Side-Chain Replacements in an Antibody Fv Designed Against a Ktedonobacterales Response Regulator

Target sequence: MIQQETCSPAQTTSPAFKLIIVVEDDADFGACLIQMIREETPYRAIHAHDAFEALRMTGHFKFDLFLLDYQLPGIDGLDLYDLLRSTEGHENVPALFITASSRLPQKELEKRKLHSLYKPFELDELTRTLRELLEPQEA

Starting antibody sequence: VH: EVQLEESGGGLVTPGGSLRLSCAASGYSIEGYTMSWVRQTPEKRLEWVAFISGSGRNTSYPDTVKGRFTISRDDAKNTLYLQMSSLQSEDTAMYYCTRIGHKGLDYWGRGTTLTVSS VL: QAVVTQESALTTSPGETVTLTCRSSTGAITENNLPNWVQEKPDHLFTGLIGATDLRMAGVPVRFSGSLIGGKAALTITGAQTEDEAIYFCALRYFYSFVFGGGTKLTVL

Backbone model:
Amino acid sequence: MIQQETCSPAQTTSPAFKLIIVVEDDADFGACLIQMIREETPYRAIHAHDAFEALRMTGHFKFDLFLLDYQLPGIDGLDLYDLLRSTEGHENVPALFITASSRLPQKELEKRKLHSLYKPFELDELTRTLRELLEPQEA
Amino acid sequence: EVQLEESGGGLVTPGGSLRLSCAASGYSIEGYTMSWVRQTPEKRLEWVAFISGSGRNTSYPDTVKGRFTISRDDAKNTLYLQMSSLQSEDTAMYYCTRIGHKGLDYWGRGTTLTVSS
Amino acid sequence: QAVVTQESALTTSPGETVTLTCRSSTGAITENNLPNWVQEKPDHLFTGLIGATDLRMAGVPVRFSGSLIGGKAALTITGAQTEDEAIYFCALRYFYSFVFGGGTKLTVL
Repeated sequence: MIQQETCSPAQTTSPAFKLIIVVEDDADFGACLIQMIREETPYRAIHAHDAFEALRMTGHFKFDLFLLDYQLPGIDGLDLYDLLRSTEGHENVPALFITASSRLPQKELEKRKLHSLYKPFELDELTRTLRELLEPQEA
Repeated sequence: EVQLEESGGGLVTPGGSLRLSCAASGYSIEGYTMSWVRQTPEKRLEWVAFISGSGRNTSYPDTVKGRFTISRDDAKNTLYLQMSSLQSEDTAMYYCTRIGHKGLDYWGRGTTLTVSS
Repeated sequence: QAVVTQESALTTSPGETVTLTCRSSTGAITENNLPNWVQEKPDHLFTGLIGATDLRMAGVPVRFSGSLIGGKAALTITGAQTEDEAIYFCALRYFYSFVFGGGTKLTVL
């Protein structure tokens, strides 16, 4: 009796998860965002508590989306995005900005084709926006 | 190939003004953080100015704040340093640099400023 | 203000492993200082080597590696070559500014 011992190619080619970096200096809100992503989406997320941690992580991990608070200590989220996208392999990674403020530089976001959500936002709004940015669209 | 080329250096008397330029080729500077670094005659490197990728944020050390202005013209792919109220301590070789996520990844060839009476 | 200190000079031989160090007067260097290493060769030729502690810049040979050792930033050249004779600067990053060390002159004999 001969049994087939080979793995299914489909199992070895399972889709890689999408990985999100969440850059948020408020520990409680950051943890909240991580939990919402974990519980309500198929995506994975890593929390960076400041811009320096985010810069270090993008050197060691490939991210599929940058979720950035616009207001960060010492640097705004848009300037951080420009630094992060300078990493090989991150040039075209989409970003979603989270802000409580109308101080977002809308003209600069439009030039880069970037998206924003204003606090407060509903869970459905966050998950829908993440899906739109991370999933290919049907023709 | 990526290149940064500085120009506009020269001899200036104390109190004078000068503008340095840095032409980039091989890549666009748009959206990238750019800076100026100088090397003094004593061979010390000093950061001089920083401008964010959007051009909205600039920063300077106290030694040059109020006298130096960094700016960018992304359409011309060029970085500038406007210097005024020059002092002998500003004598140095001035380098245009790009700051990537890793750090100071591209350096120009340098242009010399001499401030002497 | 922080003072960044490096060895003034080191001598090595082709094929040897050499480690240059960088320390701060204000305390241990951490990953949040995003240490950089920059090489200066004759005729004022500056090249970025390492950033964010251990990330090699594009085109930098694998013999160059960065690390944190005992609260210092370190640049290690594994199998030094004669062309590695140069001055090596350490730089620590704080938001928009860099603080440079005095440089280490590496001689390869």

The target is a response regulator from Ktedonobacterales, or possibly one domain of it. Antibody residues are marked HC (heavy chain) or LC (light chain) and numbered sequentially along each chain; unmarked residues belong to the target. All structures and outcomes here come from computation, and none from experiment.

The site is largely helical. One side presents Phe52, Leu55, Arg56 and His60. The middle holds Ile75, Leu83 and the acidic Asp76, Asp79 and Asp82, and beyond these lie the basic Arg85, Lys111 and Arg112. In the starting model, the light chain lies against Phe52 and its neighbours, HC Arg56 forms salt bridges with Asp76 and Asp79, and HC His101 hydrogen-bonds to Ser86 and Thr87. Each mutant is made from, and compared with, the best design so far.

Mutant 1. HC G100Y, in CDR-H3, is predicted to be severely damaging. The glycine only grazes target Leu83 and Ser86, and with tyrosine the complex cannot be modelled reliably. There may be no room for a ring here, or the loop may need backbone angles that glycine adopts most easily.

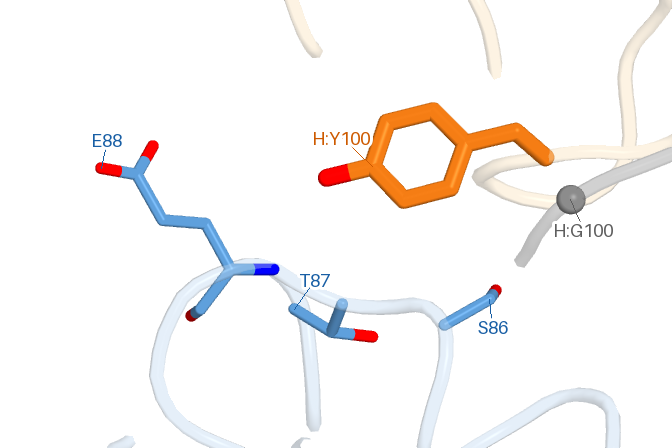
HC G100Y laid onto the earlier pose near target Ser86, Thr87 and Glu88, with the old side chain gray, the new one orange and target residues blue. The close-ups each come from a single predicted structure, whose polar contacts are dashed; only those that persist from model to model count as bonds in the text.

Mutant 2. With LC Y96T, in CDR-L3, the modelled interaction gets much weaker. The tyrosine makes only slight contact with target Ile75 and Asp79, yet the threonine mutant has no dependable binding geometry. Such light contacts hardly explain the loss, although a short, branched side chain could leave a gap or reshape the loop.

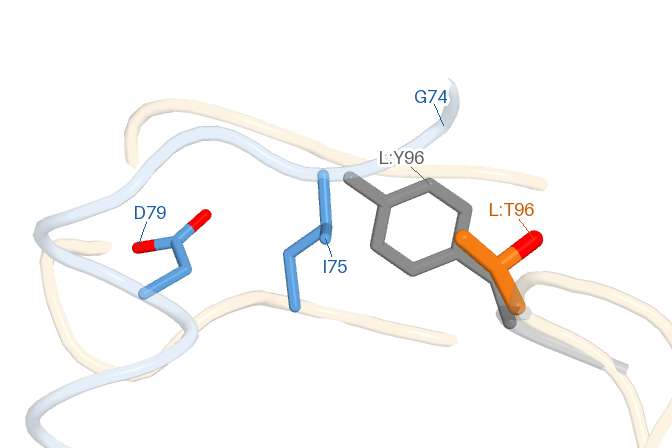
LC Y96T laid onto the earlier pose, beside target Gly74, Ile75 and Asp79.

Mutant 3. HC G53Y, in CDR-H2, brings a large predicted loss. The glycine sits at the edge of contact with target Asp82 and Arg112, and no convincing complex emerges with tyrosine. A glycine with few contacts need not mark free space: the ring probably crowds the target helix or its own loop.

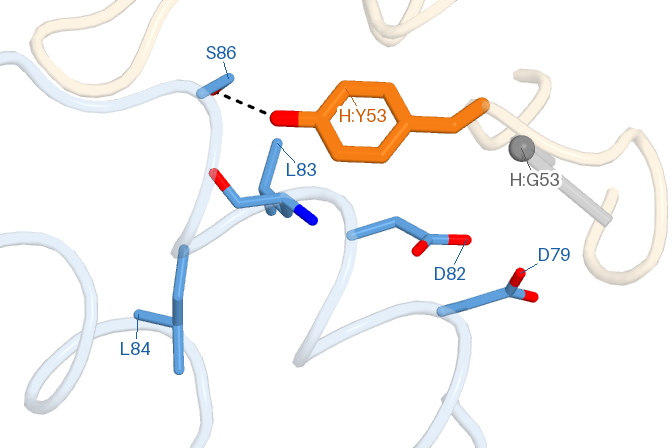
HC G53Y with target Asp79, Asp82, Leu83, Leu84 and Ser86.

Mutant 4. For LC F95R, in CDR-L3, the predicted effect is strongly negative. The phenylalanine rests against target Phe52, Pro73 and Gly74, whereas the arginine mutant cannot be placed with confidence. This nonpolar patch suits an aromatic ring and presumably offers little to compensate for burying a charge.

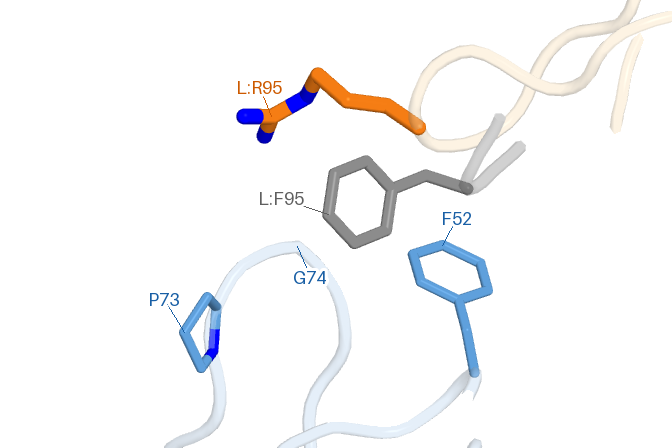
LC F95R with target Phe52, Pro73 and Gly74.

Mutant 5. After LC R93K, also in CDR-L3, predicted binding is greatly reduced. The arginine just brushes target Phe52, Leu55 and Leu83, but lysine leaves the arrangement of the complex uncertain. These contacts do not account for the result. Since the charge is retained, the flat guanidinium group and its hydrogen bonds may be what matters.

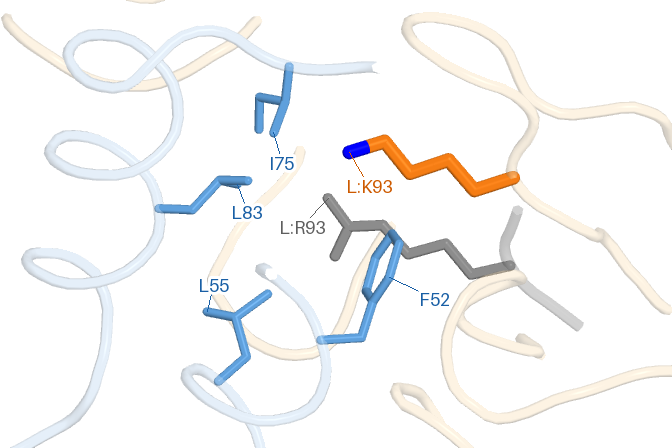
LC R93K with target Phe52, Leu55, Ile75 and Leu83.

Mutant 6. HC E30S, in CDR-H1, is predicted to be tolerated, with no clear change. Glutamate and serine both hydrogen-bond to target Arg85 through their backbone, which likely explains why the side chain matters little. The replacement is not kept.

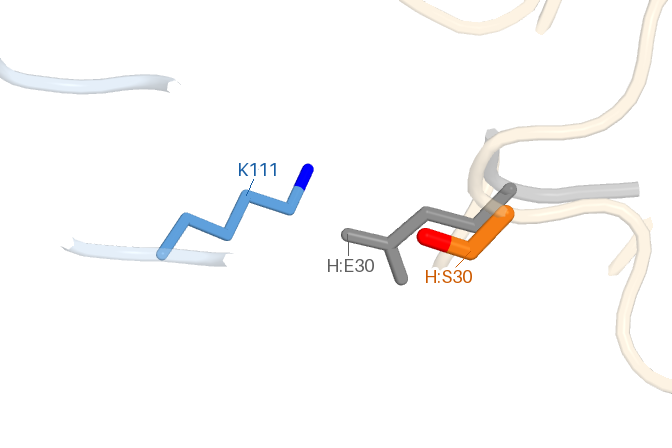
HC E30S with target Lys111.

Mutant 7. HC G31F, in CDR-H1, gives a large predicted gain. The glycine scarcely reaches target Asp82, Arg85 and Arg112, while the phenylalanine lies against Arg85, Lys111 and Arg112. These basic side chains have long hydrocarbon stems that can cradle a ring, and their charges may add cation–π attraction. This mutant becomes the best design so far.

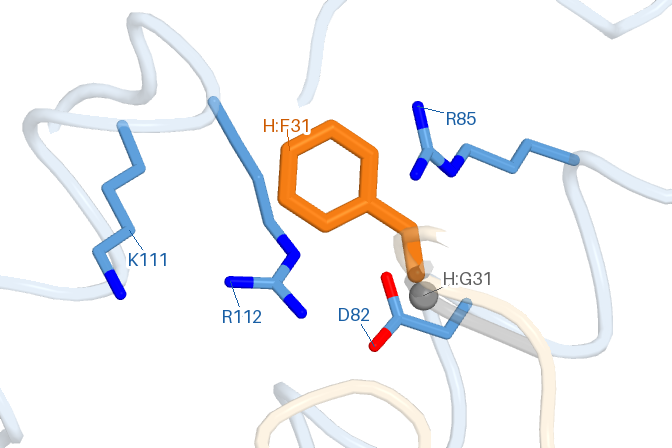
HC G31F with target Asp82, Arg85, Lys111 and Arg112.

Mutant 8. HC G100Y, now combined with HC Phe31, is again predicted to be highly damaging. The glycine's faint contact with target Leu83 and Ser86 once more gives way to an unreliable model. The problem appears local to CDR-H3, and the gain in CDR-H1 does not offset it.

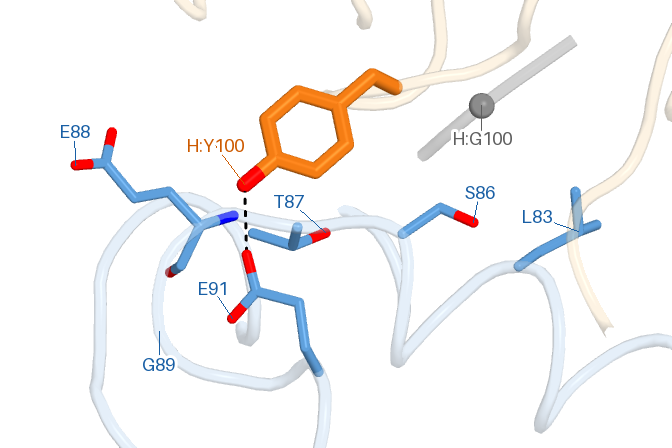
HC G100Y with target Leu83, Ser86, Thr87, Glu88, Gly89 and Glu91.

Mutant 9. With LC L34H, in CDR-L1, predicted binding is essentially unchanged. Histidine preserves the leucine's contacts with target Phe52 and Leu55, reaches Arg56 and hydrogen-bonds to the Phe52 backbone. Nearby, LC Leu55 gains contact with His60 and LC Arg93 with Phe52, while LC Asn32 loses Phe52. The cost of burying a polar ring may cancel the new bond. Leucine is retained.

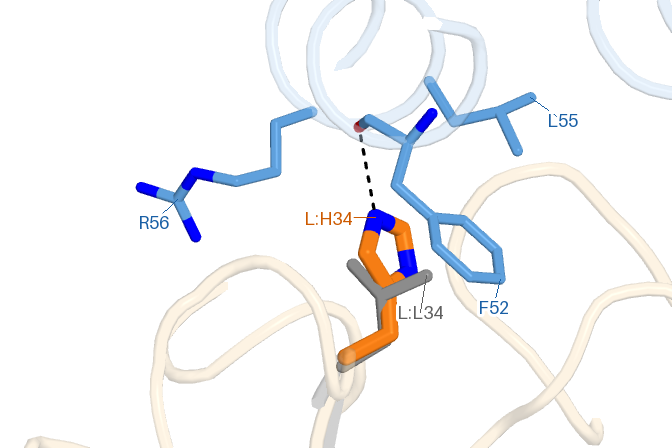
LC L34H with target Phe52, Leu55 and Arg56.

Mutant 10. HC S54P, in CDR-H2, makes the modelled interaction far weaker. Serine touches target Glu108, whereas proline meets Asp82 and Arg112. HC Phe31 exchanges Lys111 and Arg112 for Glu91, HC Arg56 exchanges Pro105 for Leu78, and HC Tyr32 gains a hydrogen bond to the Glu88 backbone. The rigid proline seems to shift the heavy chain's fit, costing the phenylalanine much of its favorable setting.

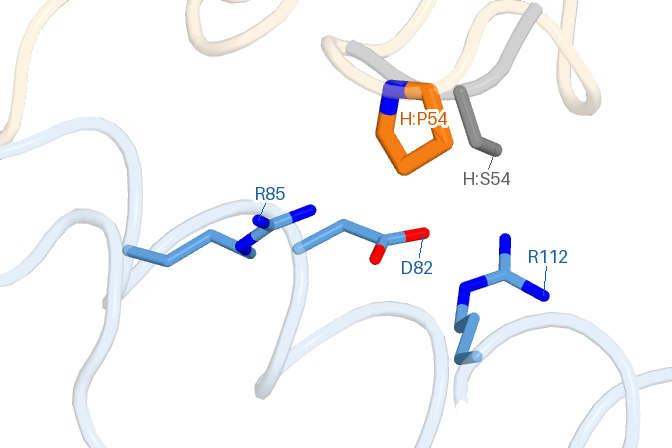
HC S54P, with the old binder laid onto the new pose, near target Asp82, Arg85 and Arg112.

Mutant 11. For HC F31Q, the predicted effect is negative. Glutamine keeps the contact with target Arg112 but loses Arg85 and Lys111. Together with mutant 7, this suggests that a broad aromatic face covers the basic cluster better than either glycine or a flexible amide.

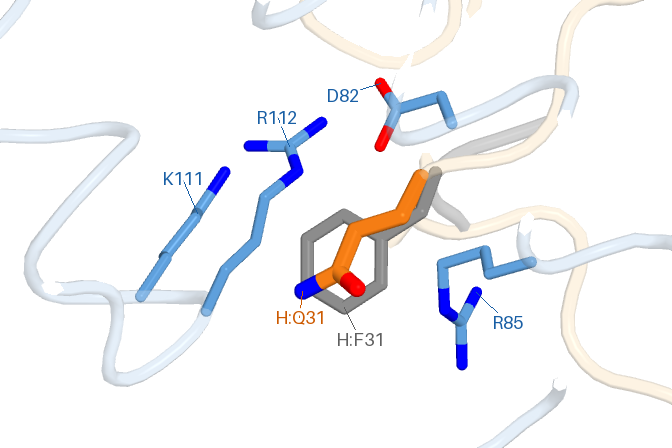
HC F31Q with target Asp82, Arg85, Lys111 and Arg112.

Mutant 12. LC Y96P produces a large predicted loss. In the best design so far, the tyrosine nestles against target Ile75 and Leu83 and hydrogen-bonds to Asp79; with proline, no credible complex is found. Both proline and the earlier threonine lack the ring and the long reach to its hydroxyl, a plausible common cause.

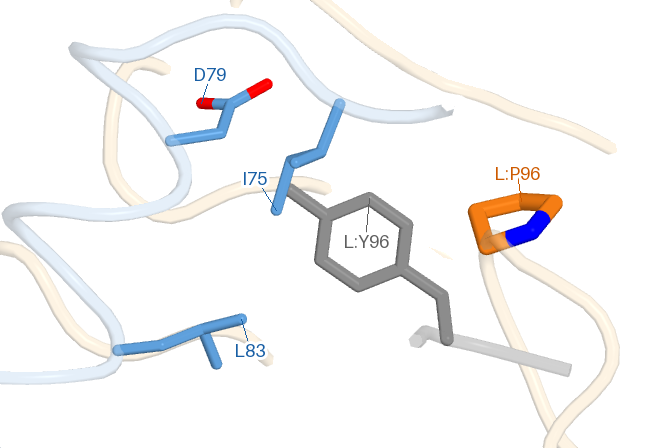
LC Y96P with target Ile75, Asp79 and Leu83.

Mutant 13. LC L34K is predicted to be very damaging. Leucine contacts target Phe52 and Leu55, but the lysine mutant has no well-defined placement. As the mostly neutral histidine is tolerated here, the likely difficulty is a full positive charge against nonpolar residues and close to target Arg56.

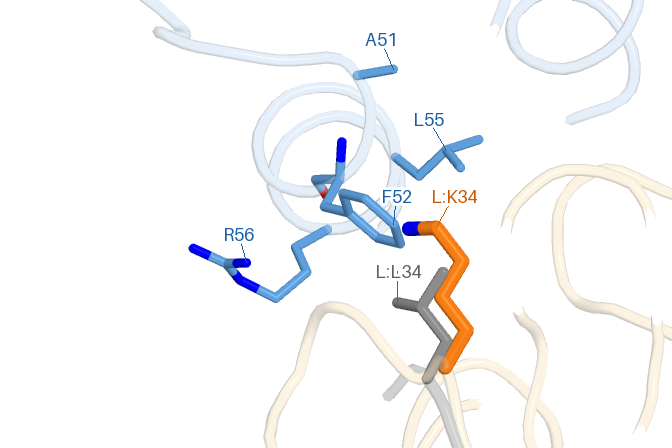
LC L34K laid onto the earlier pose, beside target Ala51, Phe52, Leu55 and Arg56.

Mutant 14. LC Y94V, in CDR-L3, leaves predicted binding about the same. The tyrosine only skims target Phe52, and valine makes no consistent contact. Neighbouring LC Phe95 loses contact with Ala51 and Ile75 at no evident cost. LC position 94 appears peripheral, and the replacement is not kept.

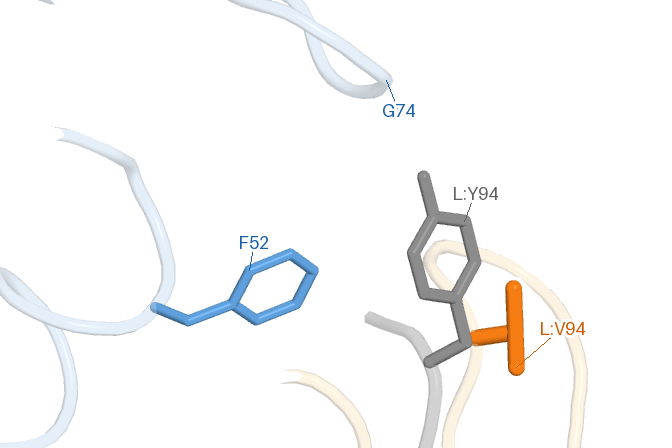
LC Y94V with target Phe52 and Gly74.

Mutant 15. With HC N57Y, in CDR-H2, predicted binding is sharply reduced. The asparagine hydrogen-bonds to target Asp76 and Asp79, and tyrosine yields no trustworthy complex. A compact amide suits these carboxylates, while the much longer tyrosine probably cannot bring its hydroxyl to the same spot.

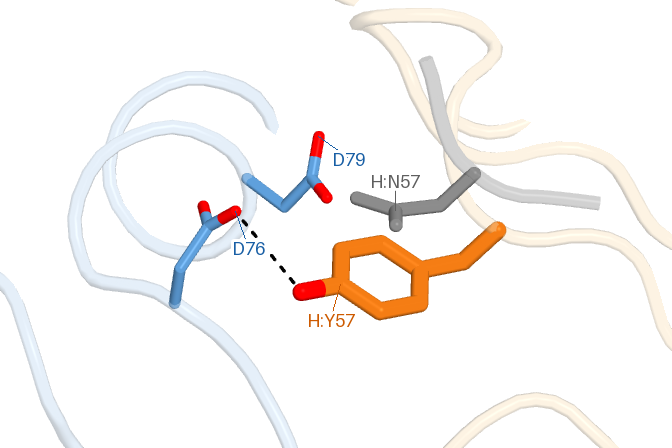
HC N57Y with target Asp76 and Asp79.

Mutant 16. HC H101N, in CDR-H3, is predicted to be advantageous. Asparagine retains the histidine's hydrogen bonds to target Ser86, Thr87 and the Leu55 backbone, gives up Thr58 and Gly59, and adds a backbone-to-backbone bond with Leu83. Elsewhere, LC Asp54 and LC Leu55 engage His60 and LC Leu34 reaches Arg56, while HC Phe31 loses Arg85 and LC Asn32 loses Phe52. The smaller polar residue may let the chains settle more snugly. This mutant is now the best design so far.

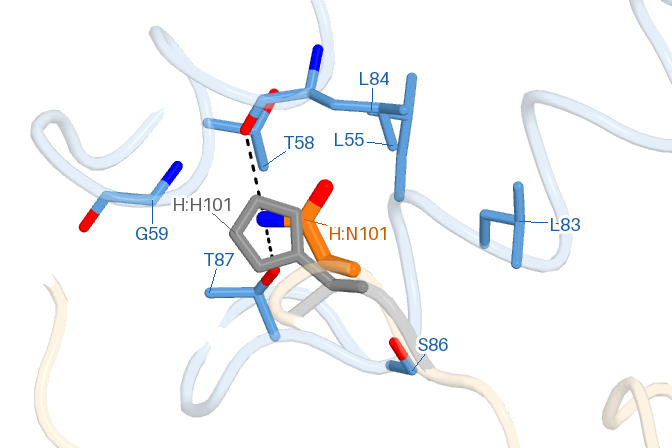
HC H101N with target Leu55, Thr58, Gly59, Leu83, Leu84, Ser86 and Thr87.

Mutant 17. With HC T33F, in CDR-H1, the modelled interaction gets stronger. Threonine hardly reaches target Leu83, whereas phenylalanine spreads across Asp79, Asp82 and Leu83, apparently filling unused space along the helix. LC Asn32 regains Phe52, although LC Tyr96 loses contact with Leu83 and HC Asn101 loses its backbone bond to that residue. The replacement is kept.

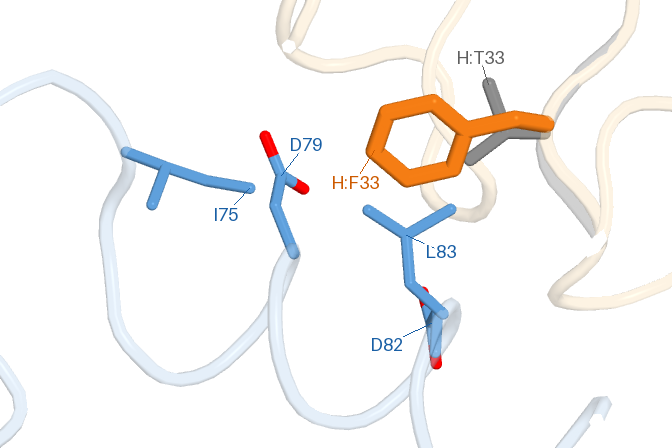
HC T33F with target Ile75, Asp79, Asp82 and Leu83.

The best design overall is mutant 17, which carries HC G31F, T33F and H101N with the original light chain. Its interface is modelled with confidence, and its predicted binding is greatly improved over the start.

Final antibody sequence: VH: EVQLEESGGGLVTPGGSLRLSCAASGYSIEFYFMSWVRQTPEKRLEWVAFISGSGRNTSYPDTVKGRFTISRDDAKNTLYLQMSSLQSEDTAMYYCTRIGNKGLDYWGRGTTLTVSS VL: QAVVTQESALTTSPGETVTLTCRSSTGAITENNLPNWVQEKPDHLFTGLIGATDLRMAGVPVRFSGSLIGGKAALTITGAQTEDEAIYFCALRYFYSFVFGGGTKLTVL

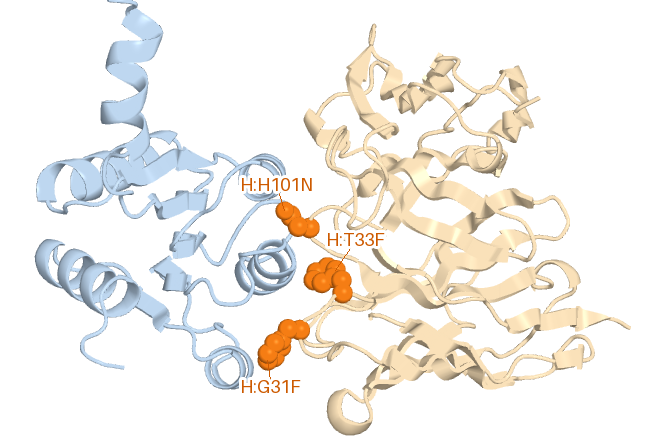
The whole final complex, with the target pale blue, the antibody pale orange and the side chains that differ from the start as orange spheres.

Against this target, the predictions favor aromatic rings at HC 31, against target Lys111 and Arg112, and at HC 33, over Asp79, Asp82 and Leu83. The acidic pair Asp76 and Asp79 is served by hydrogen-bond donors: HC Arg56 forms salt bridges with both, while HC Asn57 and LC Tyr96 bond to Asp79. A small amide is favored at HC 101, between target Leu55 and Thr87. The nonpolar surface around target Phe52 suits phenylalanine at LC 95 and leucine or histidine at LC 34.

The predictions disfavor tyrosine in place of HC Gly53, Gly100 or Asn57, proline at HC 54, threonine or proline at LC 96, and positive charge at LC 34 or 95. They also favor keeping LC Arg93, for which even lysine is a poor substitute. HC 30 and LC 94 each tolerate the smaller residue tested, with no predicted benefit.